Side-chain changes in a minibinder against a response regulator receiver protein

The target was a response regulator receiver protein from Geodermatophilaceae, or possibly one domain of it: MITVLVADDHAFVRDSLVELFTASGDLTVVAECEDGGQVLDAARRTRPDVVLLDLAMPRVTGLQAARELLADRPESRVVVLTGSLTPALVREAREIGVVGYLLKGEDPGALPGHVRTVAAGGTAWSDAAASATAGDGRRGS

The starting design was a helical minibinder of 91 residues: GPEAMYATMWSVAEFVSYAFKAARTAEDYEALIRLLDAAMEFLRREFEEVRRQGLLSEEDLRGVEEFYRIVMRLIRRNKRIAKRRLRRVRQ

Folding the sequences together gives this model.
Amino acid sequence: MITVLVADDHAFVRDSLVELFTASGDLTVVAECEDGGQVLDAARRTRPDVVLLDLAMPRVTGLQAARELLADRPESRVVVLTGSLTPALVREAREIGVVGYLLKGEDPGALPGHVRTVAAGGTAWSDAAASATAGDGRRGS
Amino acid sequence: GPEAMYATMWSVAEFVSYAFKAARTAEDYEALIRLLDAAMEFLRREFEEVRRQGLLSEEDLRGVEEFYRIVMRLIRRNKRIAKRRLRRVRQ
């Protein structure tokens, strides 16, 4: 069983992700957070294989939660799932140490496969997120 | 492509979630039940339009339909919960 922590402000979104992951048979959601401020404590308690974060949460954003989590538990495998993409957001996610950036406009049926890849030590960047930083010569030199 | 339909379904899910979190009074639950019915009708029409256009591959349409069924099932569950809460508040 691959264990997942899901953080999203919207209960319906979390319920949808629980249904998708449960249907896969090899993934289980071990914690649900409604705000980024709950993520660190939940991750300490449940030690999930993958942490899946929405960015737009009301008190503590997903990137701030990722920063705090990775400062405390640098082994954490954090993936962003969000409705928006800008090069600046993707760069910040990479700098924090996030290992995936996925879009809600993409096929949710692909999410279990992305989670499996991340749990195995890989990364999960949507093509759009990967392209957003490809032209940055600073990283290629 | 299927991206617009997925984005639409997630947006509906988020909107419903906000409305559910805010409901407290009998009037709120009555409005929530109407919202849930409208959301189901809206998504049904959007999915039928996607299917009728015939622009998606069979694989993409199958993925859209799978997620559509999940979202519709969850809306129906939330409608049952909202009706139960409405009865309690009226008592």
């Amino acid at each position: 069983m691959i264990t997942v922590l899901v953080a999203d402000d919207h209960a319906f979104v979390r319920d949808s992700l629980v249904e998708l992951f449960t249907a896969s048979g090899d993934l289980t959601v071990v914690a649900e957070c409604e705000d980024g401020g709950q993520v660190l404590d939940a991750a300490r308690r449940t030690r999930p294989d993958v942490v899946l974060l929405d960015l737009a949460m009301p008190r503590v954003t997903g990137l701030q939660a990722a920063r705090e989590l990775l400062a405390d538990r640098p082994e954490s495998r954090v993936v962003v799932l969000t409705g928006s993409l800008t090069p600046a957001l993707v760069r910040e996610a990479r700098e924090i140490g996030v290992v995936g950036y996925l879009l809600k406009g993409e096929d949710p049926g692909a999410l279990p496969g992305h989670v499996r890849t991340v749990a195995a030590g890989g990364t999960a960047w949507s093509d759009a997120a990967a392209s957003a930083t490809a032209g940055d010569g600073r990283r290629g030199s | 492509g299927p991206e617009a339909m997925y984005a639409t379904m997630w947006s509906v899910a988020e909107f419903v979630s906000y409305a559910f979190k805010a409901a407290r009074t009998a009037e709120d639950y009555e409005a929530l039940i109407r919202l849930l019915d409208a959301a189901m009708e809206f998504l049904r029409r959007e999915f039928e339009e996607v299917r009728r256009q015939g622009l998606l591959s069979e694989e993409d349409l199958r993925g859209v339909e799978e997620f559509y069924r999940i979202v519709m099932r969850l809306i129906r569950r939330n409608k049952r919960i909202a009706k139960r809460r409405l009865r309690r508040v009226r008592q």

The site comprised a target helix bearing Phe12, Val13, Asp15, Ser16, Glu19 and Leu20, the preceding loop with Asp9 and His10, and the segment from Lys104 to Pro108. The binder's first helix reached both the loop and that segment, while its third lay along the target helix. All structures and effects described here are predictions from modelling, and none was tested by experiment.

Each mutant was made from the current lead, initially the starting design, and compared with it. Changes were carried forward only when a mutant became the lead.

The first mutant combined E14W and L74Y, and the modelled interaction became much weaker. Binder Glu14 had formed a salt bridge with target Lys104, and Leu74 had rested against the target helix. No reliable binding arrangement emerged, possibly because of the lost charge or the added bulk.

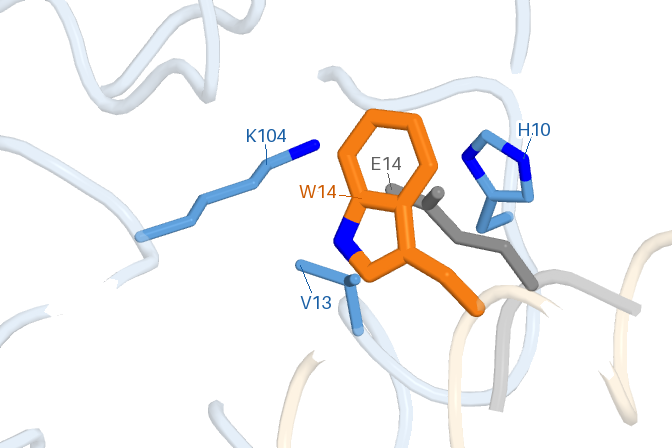
E14W, with the old side chain gray, the new one orange, and target His10, Val13 and Lys104 blue. Here and below, any dashes link polar atoms that lie close in one sampled model; a bond that most other predictions lack is treated as absent in the text.

E3M, Y6H, Y18N and L74F together were computed to be strongly unfavorable. Binder His6 lacked the hydrogen bond from Tyr6 to target Asp107, and Met3 only grazed target Gly105. Binder Phe74 lay against target Ala11 and Phe12, abandoning Asp15, Ser16 and Glu19. A new hydrogen bond from Asn18 to target His10 apparently could not compensate.

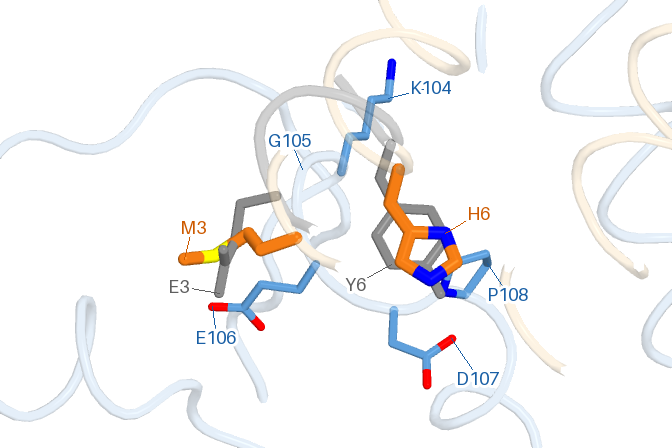
Y6H and E3M beside the target segment from Lys104 to Pro108.

Pairing E3W with R73V was predicted to reduce affinity. Tryptophan extended the contact with target Gly105 to Glu106, but valine gave up the salt bridge from Arg73 to target Glu19. That loss may have dominated, even though binder Arg77 now paired with the same glutamate.

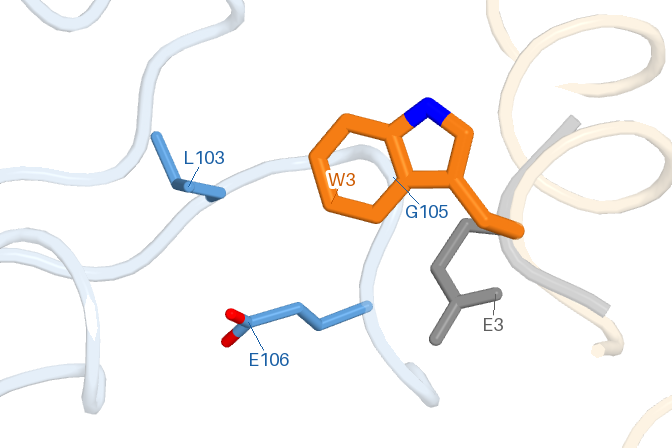
E3W near target Leu103, Gly105 and Glu106.

With Y18R and L74T, the modelled interaction grew stronger, and this mutant became the current lead. Binder Arg18 hydrogen-bonded to target His10, where tyrosine had simply packed. Threonine kept leucine's contacts with target Phe12 and Asp15 and formed a hydrogen bond to Ser16. Binder Phe20 and Leu36 also reached target Phe12 as Val71 withdrew, suggesting that a smaller residue at position 74 let the binder settle differently around the ring.

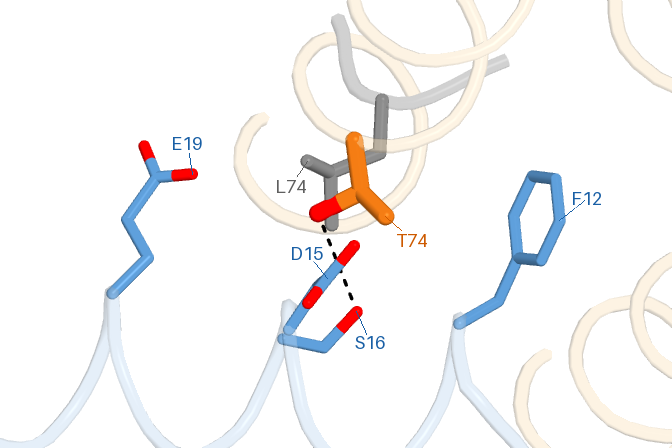
L74T against target Phe12, Asp15, Ser16 and Glu19.

The combination of Y6H, E14F, S17V and R73S was expected to hurt greatly. It replaced the side chains that hydrogen-bonded to target Asp107 and the backbone of Ala11 and Phe12, along with the charged partners of target Lys104 and Glu19. The binder could no longer be placed with confidence.

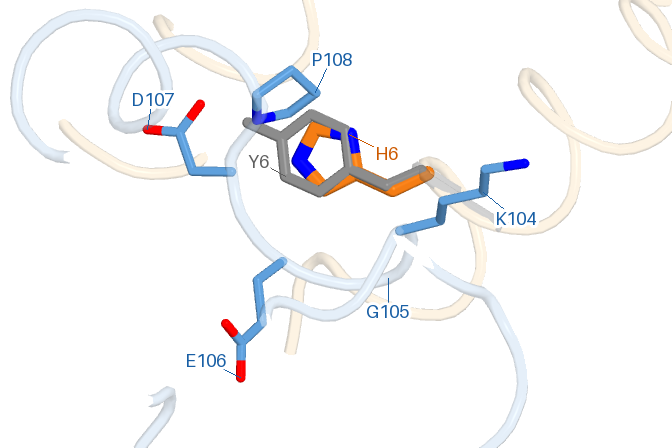
Y6H, laid onto the earlier design's pose, near target Asp107 and Pro108.

S17A with R73A sharply reduced predicted affinity. Alanine could reproduce neither the hydrogen bonds from binder Ser17 to the target backbone nor the salt bridge from Arg73 to target Glu19, and the complex was left uncertain. A serine hydroxyl can satisfy exposed backbone groups at the start of a helix, which may be why it suited this spot.

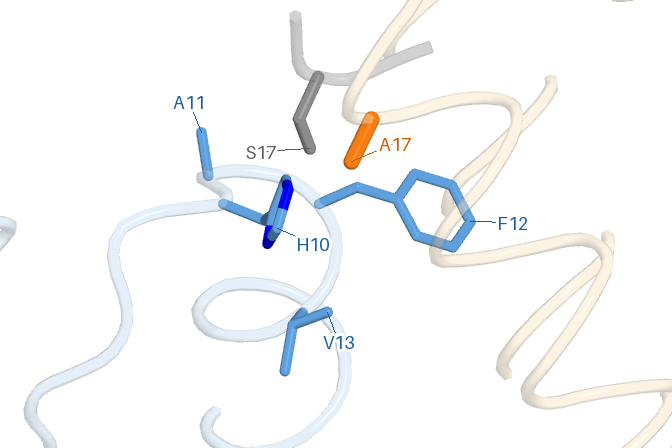
S17A beside target His10, Ala11, Phe12 and Val13.

The changes I70V and I75V were computed to be highly unfavorable. Binder residue 70 lost target Leu20, and residue 75 now scarcely reached target Phe12. Each side chain was only one carbon smaller, so the hydrophobic packing appeared sensitive to reach at one or both positions.

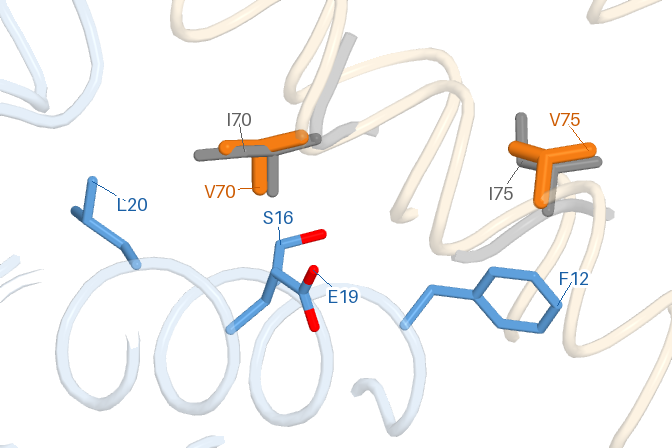
I70V and I75V facing target Phe12, Ser16, Glu19 and Leu20.

E3R and A13G weakened the modelled interaction. Binder residue 3 stayed marginal, whereas glycine largely gave up alanine's contact with target Phe12. Binder Phe20, Leu36 and Asn78 also left that ring, although Val71 returned. Looser packing, or glycine's poor fit to a helix, could account for the result.

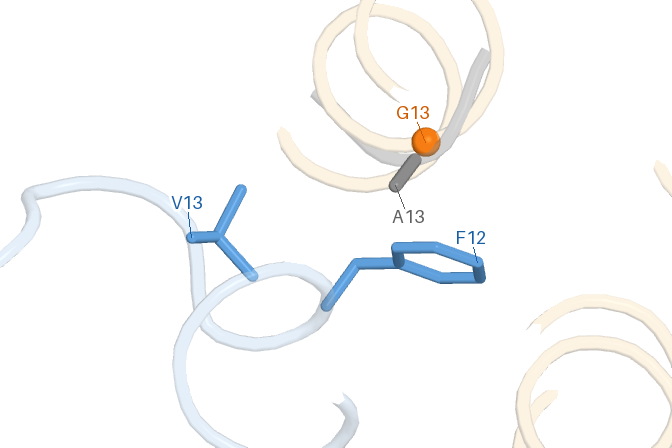
A13G next to target Phe12 and Val13.

A mutant carrying E14F, K21M, L36V and R73E was predicted to bind far more weakly, with no dependable docking geometry. Binder Lys21 had only brushed target Glu34 in the lead, but the other changes removed the partner of target Lys104, shortened a neighbor of Phe12 and put a like charge opposite Glu19.

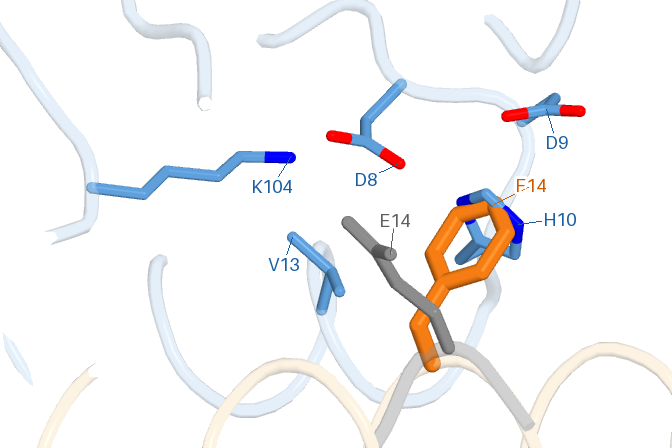
E14F, laid onto the earlier design's pose, near target His10 and Lys104.

W10F with T74V was expected to enhance affinity, and both changes passed into the current lead. Phenylalanine retained tryptophan's packing against target Val13, Lys104 and Pro108, while losing Leu17 and the hydrogen bond to the Lys104 backbone. Valine traded threonine's hydrogen bond for packing across target Phe12, Asp15, Ser16 and Glu19. A compact nonpolar group may have suited that surface better, although neither change was tried alone.

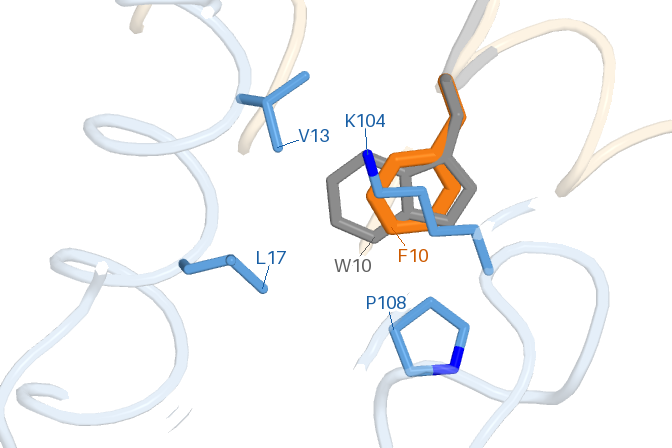
W10F among target Val13, Leu17, Lys104 and Pro108.

After R18H and V74Q, the modelled interaction was much weaker. Binder residue 18 hardly met target His10 in either form. Glutamine hydrogen-bonded to target Glu19 but lost valine's contact with Ser16, and binder Ser17, Phe20 and Leu36 lost their interactions with target Phe12. The longer polar side chain may have disturbed the surrounding fit.

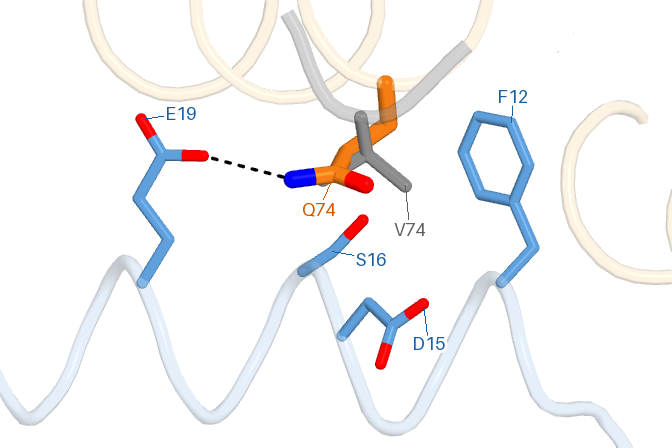
V74Q against target Phe12, Asp15, Ser16 and Glu19.

Y6L, V16M, F67K and N78Y were together computed to be very unfavorable, leaving the binder's position unresolved. The rings of binder Tyr6 and Phe67 had both covered target Pro108, and both were removed. Binder Val16 and Asn78 had adjoined target Phe12, where larger replacements may have lacked room.

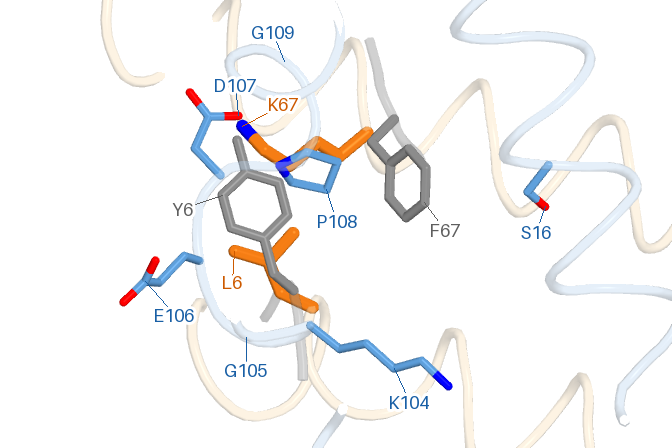
Y6L and F67K, laid onto the earlier design's pose, near target Ser16, Asp107 and Pro108.

For Y6F, S17I, F67V and R77H, predicted affinity fell steeply. The mutant lacked the hydroxyls that had bonded to target Asp107 and the backbone of Ala11 and Phe12, as well as a ring against Pro108 and an arginine paired with Glu19. Without a trustworthy structure, these losses could not be weighed separately.

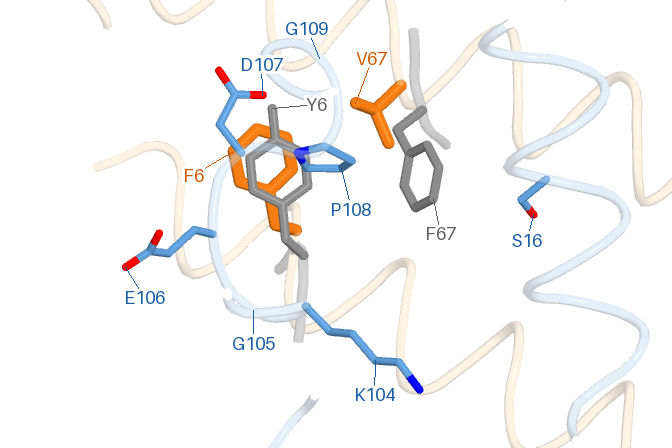
Y6F and F67V near target Ser16, Asp107 and Pro108.

Combining Y6R with E14T was expected to hurt severely, and no clear binding mode was found. Arginine might in principle have paired with target Asp107, but the mutant sacrificed both tyrosine's ring against target Pro108 and glutamate's salt bridge to Lys104.

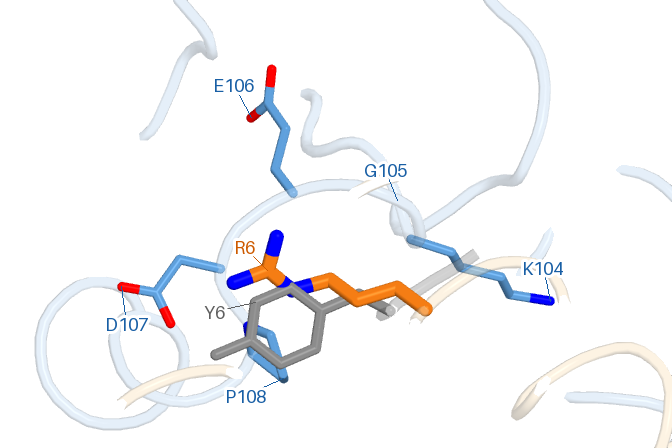
Y6R beside target Lys104, Asp107 and Pro108.

Y6K and R77K made the modelled interaction far weaker and its geometry doubtful. Lysine preserved the charge with which binder Arg77 had engaged target Glu19. Losing the packing and hydrogen bond of binder Tyr6 therefore seemed the likelier cause, though lysine also lacks arginine's reach.

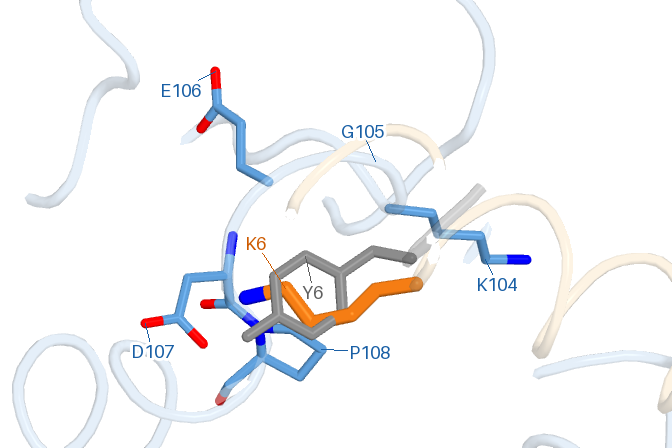
Y6K, laid onto the earlier design's pose, beside target Gly105, Asp107 and Pro108.

The set F20L, R73H, V74Y and N78R was computed to be strongly unfavorable and gave no convincing complex. It altered much of the packing around target Phe12 and removed a salt-bridge partner of Glu19. As in earlier mutants, an aromatic ring at binder position 74 may have been too large.

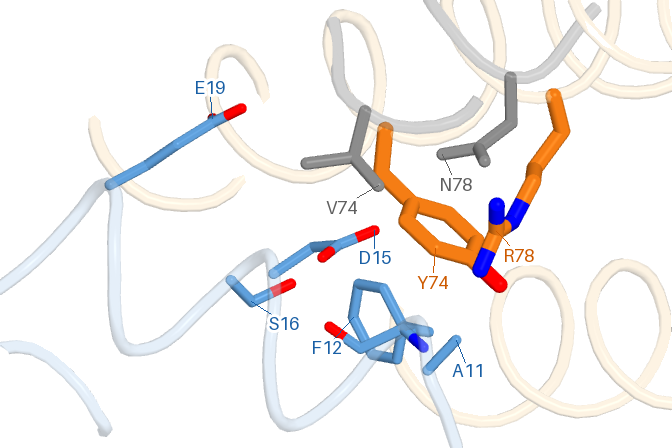
V74Y and N78R facing target Phe12, Asp15, Ser16 and Glu19.

L36Q with V74A was predicted to reduce affinity greatly. Glutamine put a polar group where leucine had met target Phe12, and alanine offered less surface than valine to the target helix. Either could have undermined the packing, but the structure was too uncertain to tell.

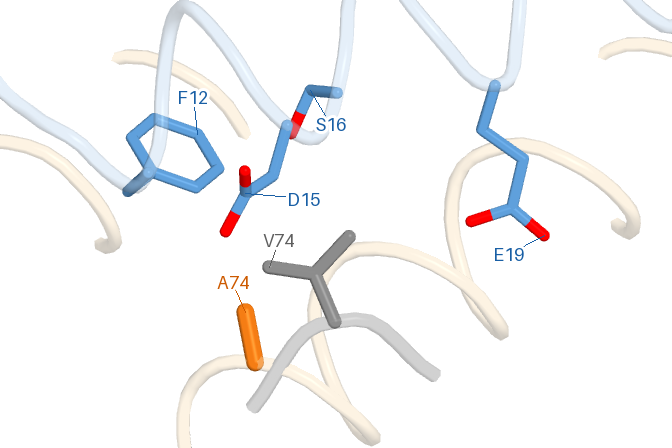
V74A opposite target Phe12, Asp15, Ser16 and Glu19.

With Y6R, V16L, I75E and R77Y, the modelled interaction weakened drastically and the binder had no assured placement. Binder Tyr6 and the Arg77 salt bridge were lost, and residue 16 grew beside target Phe12. Glutamate also replaced an isoleucine against that ring, where burying a charge would probably be costly.

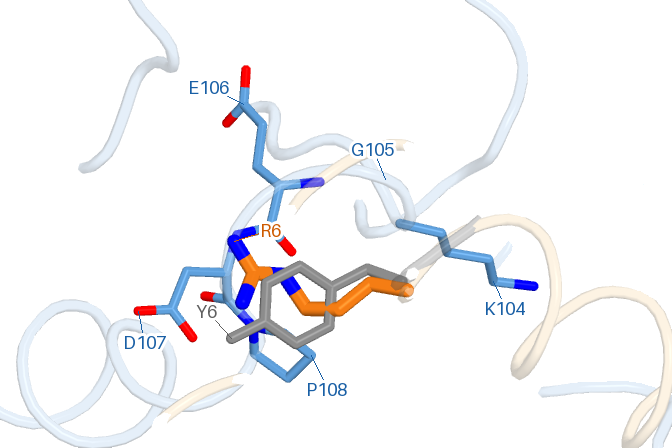
Y6R alongside the target segment from Lys104 to Pro108.

A7R, A13L, F20Y and I75L were computed to be favorable, and this mutant became the lead. Binder Leu13 extended alanine's contact with target Phe12 to Val13, while binder Tyr20 and Leu75 stayed against the ring and Arg7 remained peripheral. Binder Tyr6 gained contact with target Glu106, although Ser17 lost its bond to target Ala11 and Leu36 left target Phe12. Fuller packing at position 13 was a plausible explanation, but no mutant isolated it.

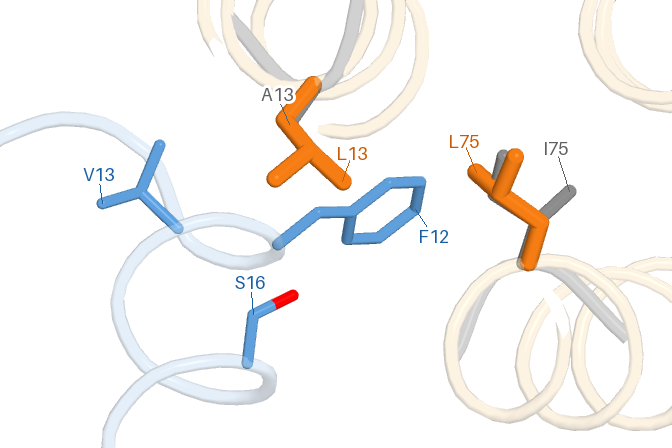
A13L and I75L around target Phe12, Val13 and Ser16.

This mutant was the best design overall, with a far stronger modelled interaction than the start and a confidently predicted interface. It carried A7R, W10F, A13L, Y18R, F20Y, L74V and I75L: GPEAMYRTMFSVLEFVSRAYKAARTAEDYEALIRLLDAAMEFLRREFEEVRRQGLLSEEDLRGVEEFYRIVMRVLRRNKRIAKRRLRRVRQ

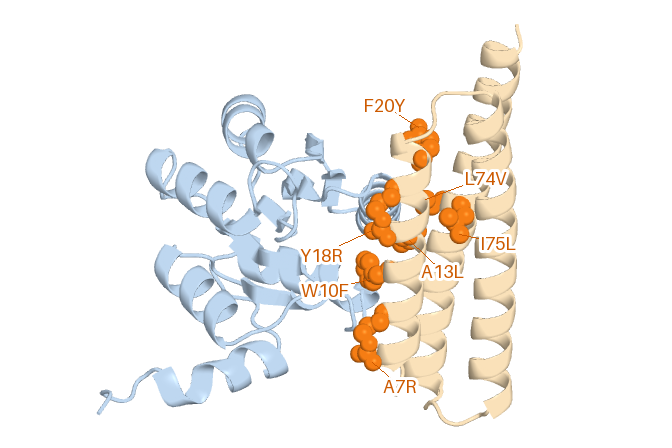
The final complex, with the target pale blue, the binder pale orange and side chains that differ from the start as orange spheres.

Because every mutant combined changes, the preferences at single positions remained inferences. The predictions favored a close, largely nonpolar enclosure of target Phe12, built from binder Leu13, Val16, an aromatic residue at 20, Val74, leucine or isoleucine at 75, and Asn78. Position 74 did best with a compact, branched side chain, and binder Ile70 supplied the reach to target Leu20. Target Pro108 was best covered by aromatic rings from binder Tyr6, Phe10 and Phe67, with the tyrosine also hydrogen-bonding to target Asp107.

Around this packing, the predictions favored matched polar partners: binder Glu14 for target Lys104, the small hydroxyl of Ser17 for the backbone at the start of the target helix, Lys21 for target Asp9, and Arg73 and Arg77 for the acidic patch of target Asp15 and Glu19. They disfavored mutants that replaced binder Tyr6, removed these polar partners, trimmed the side chains around target Phe12 or put a charge among them, or placed an aromatic residue, glutamine or alanine at position 74.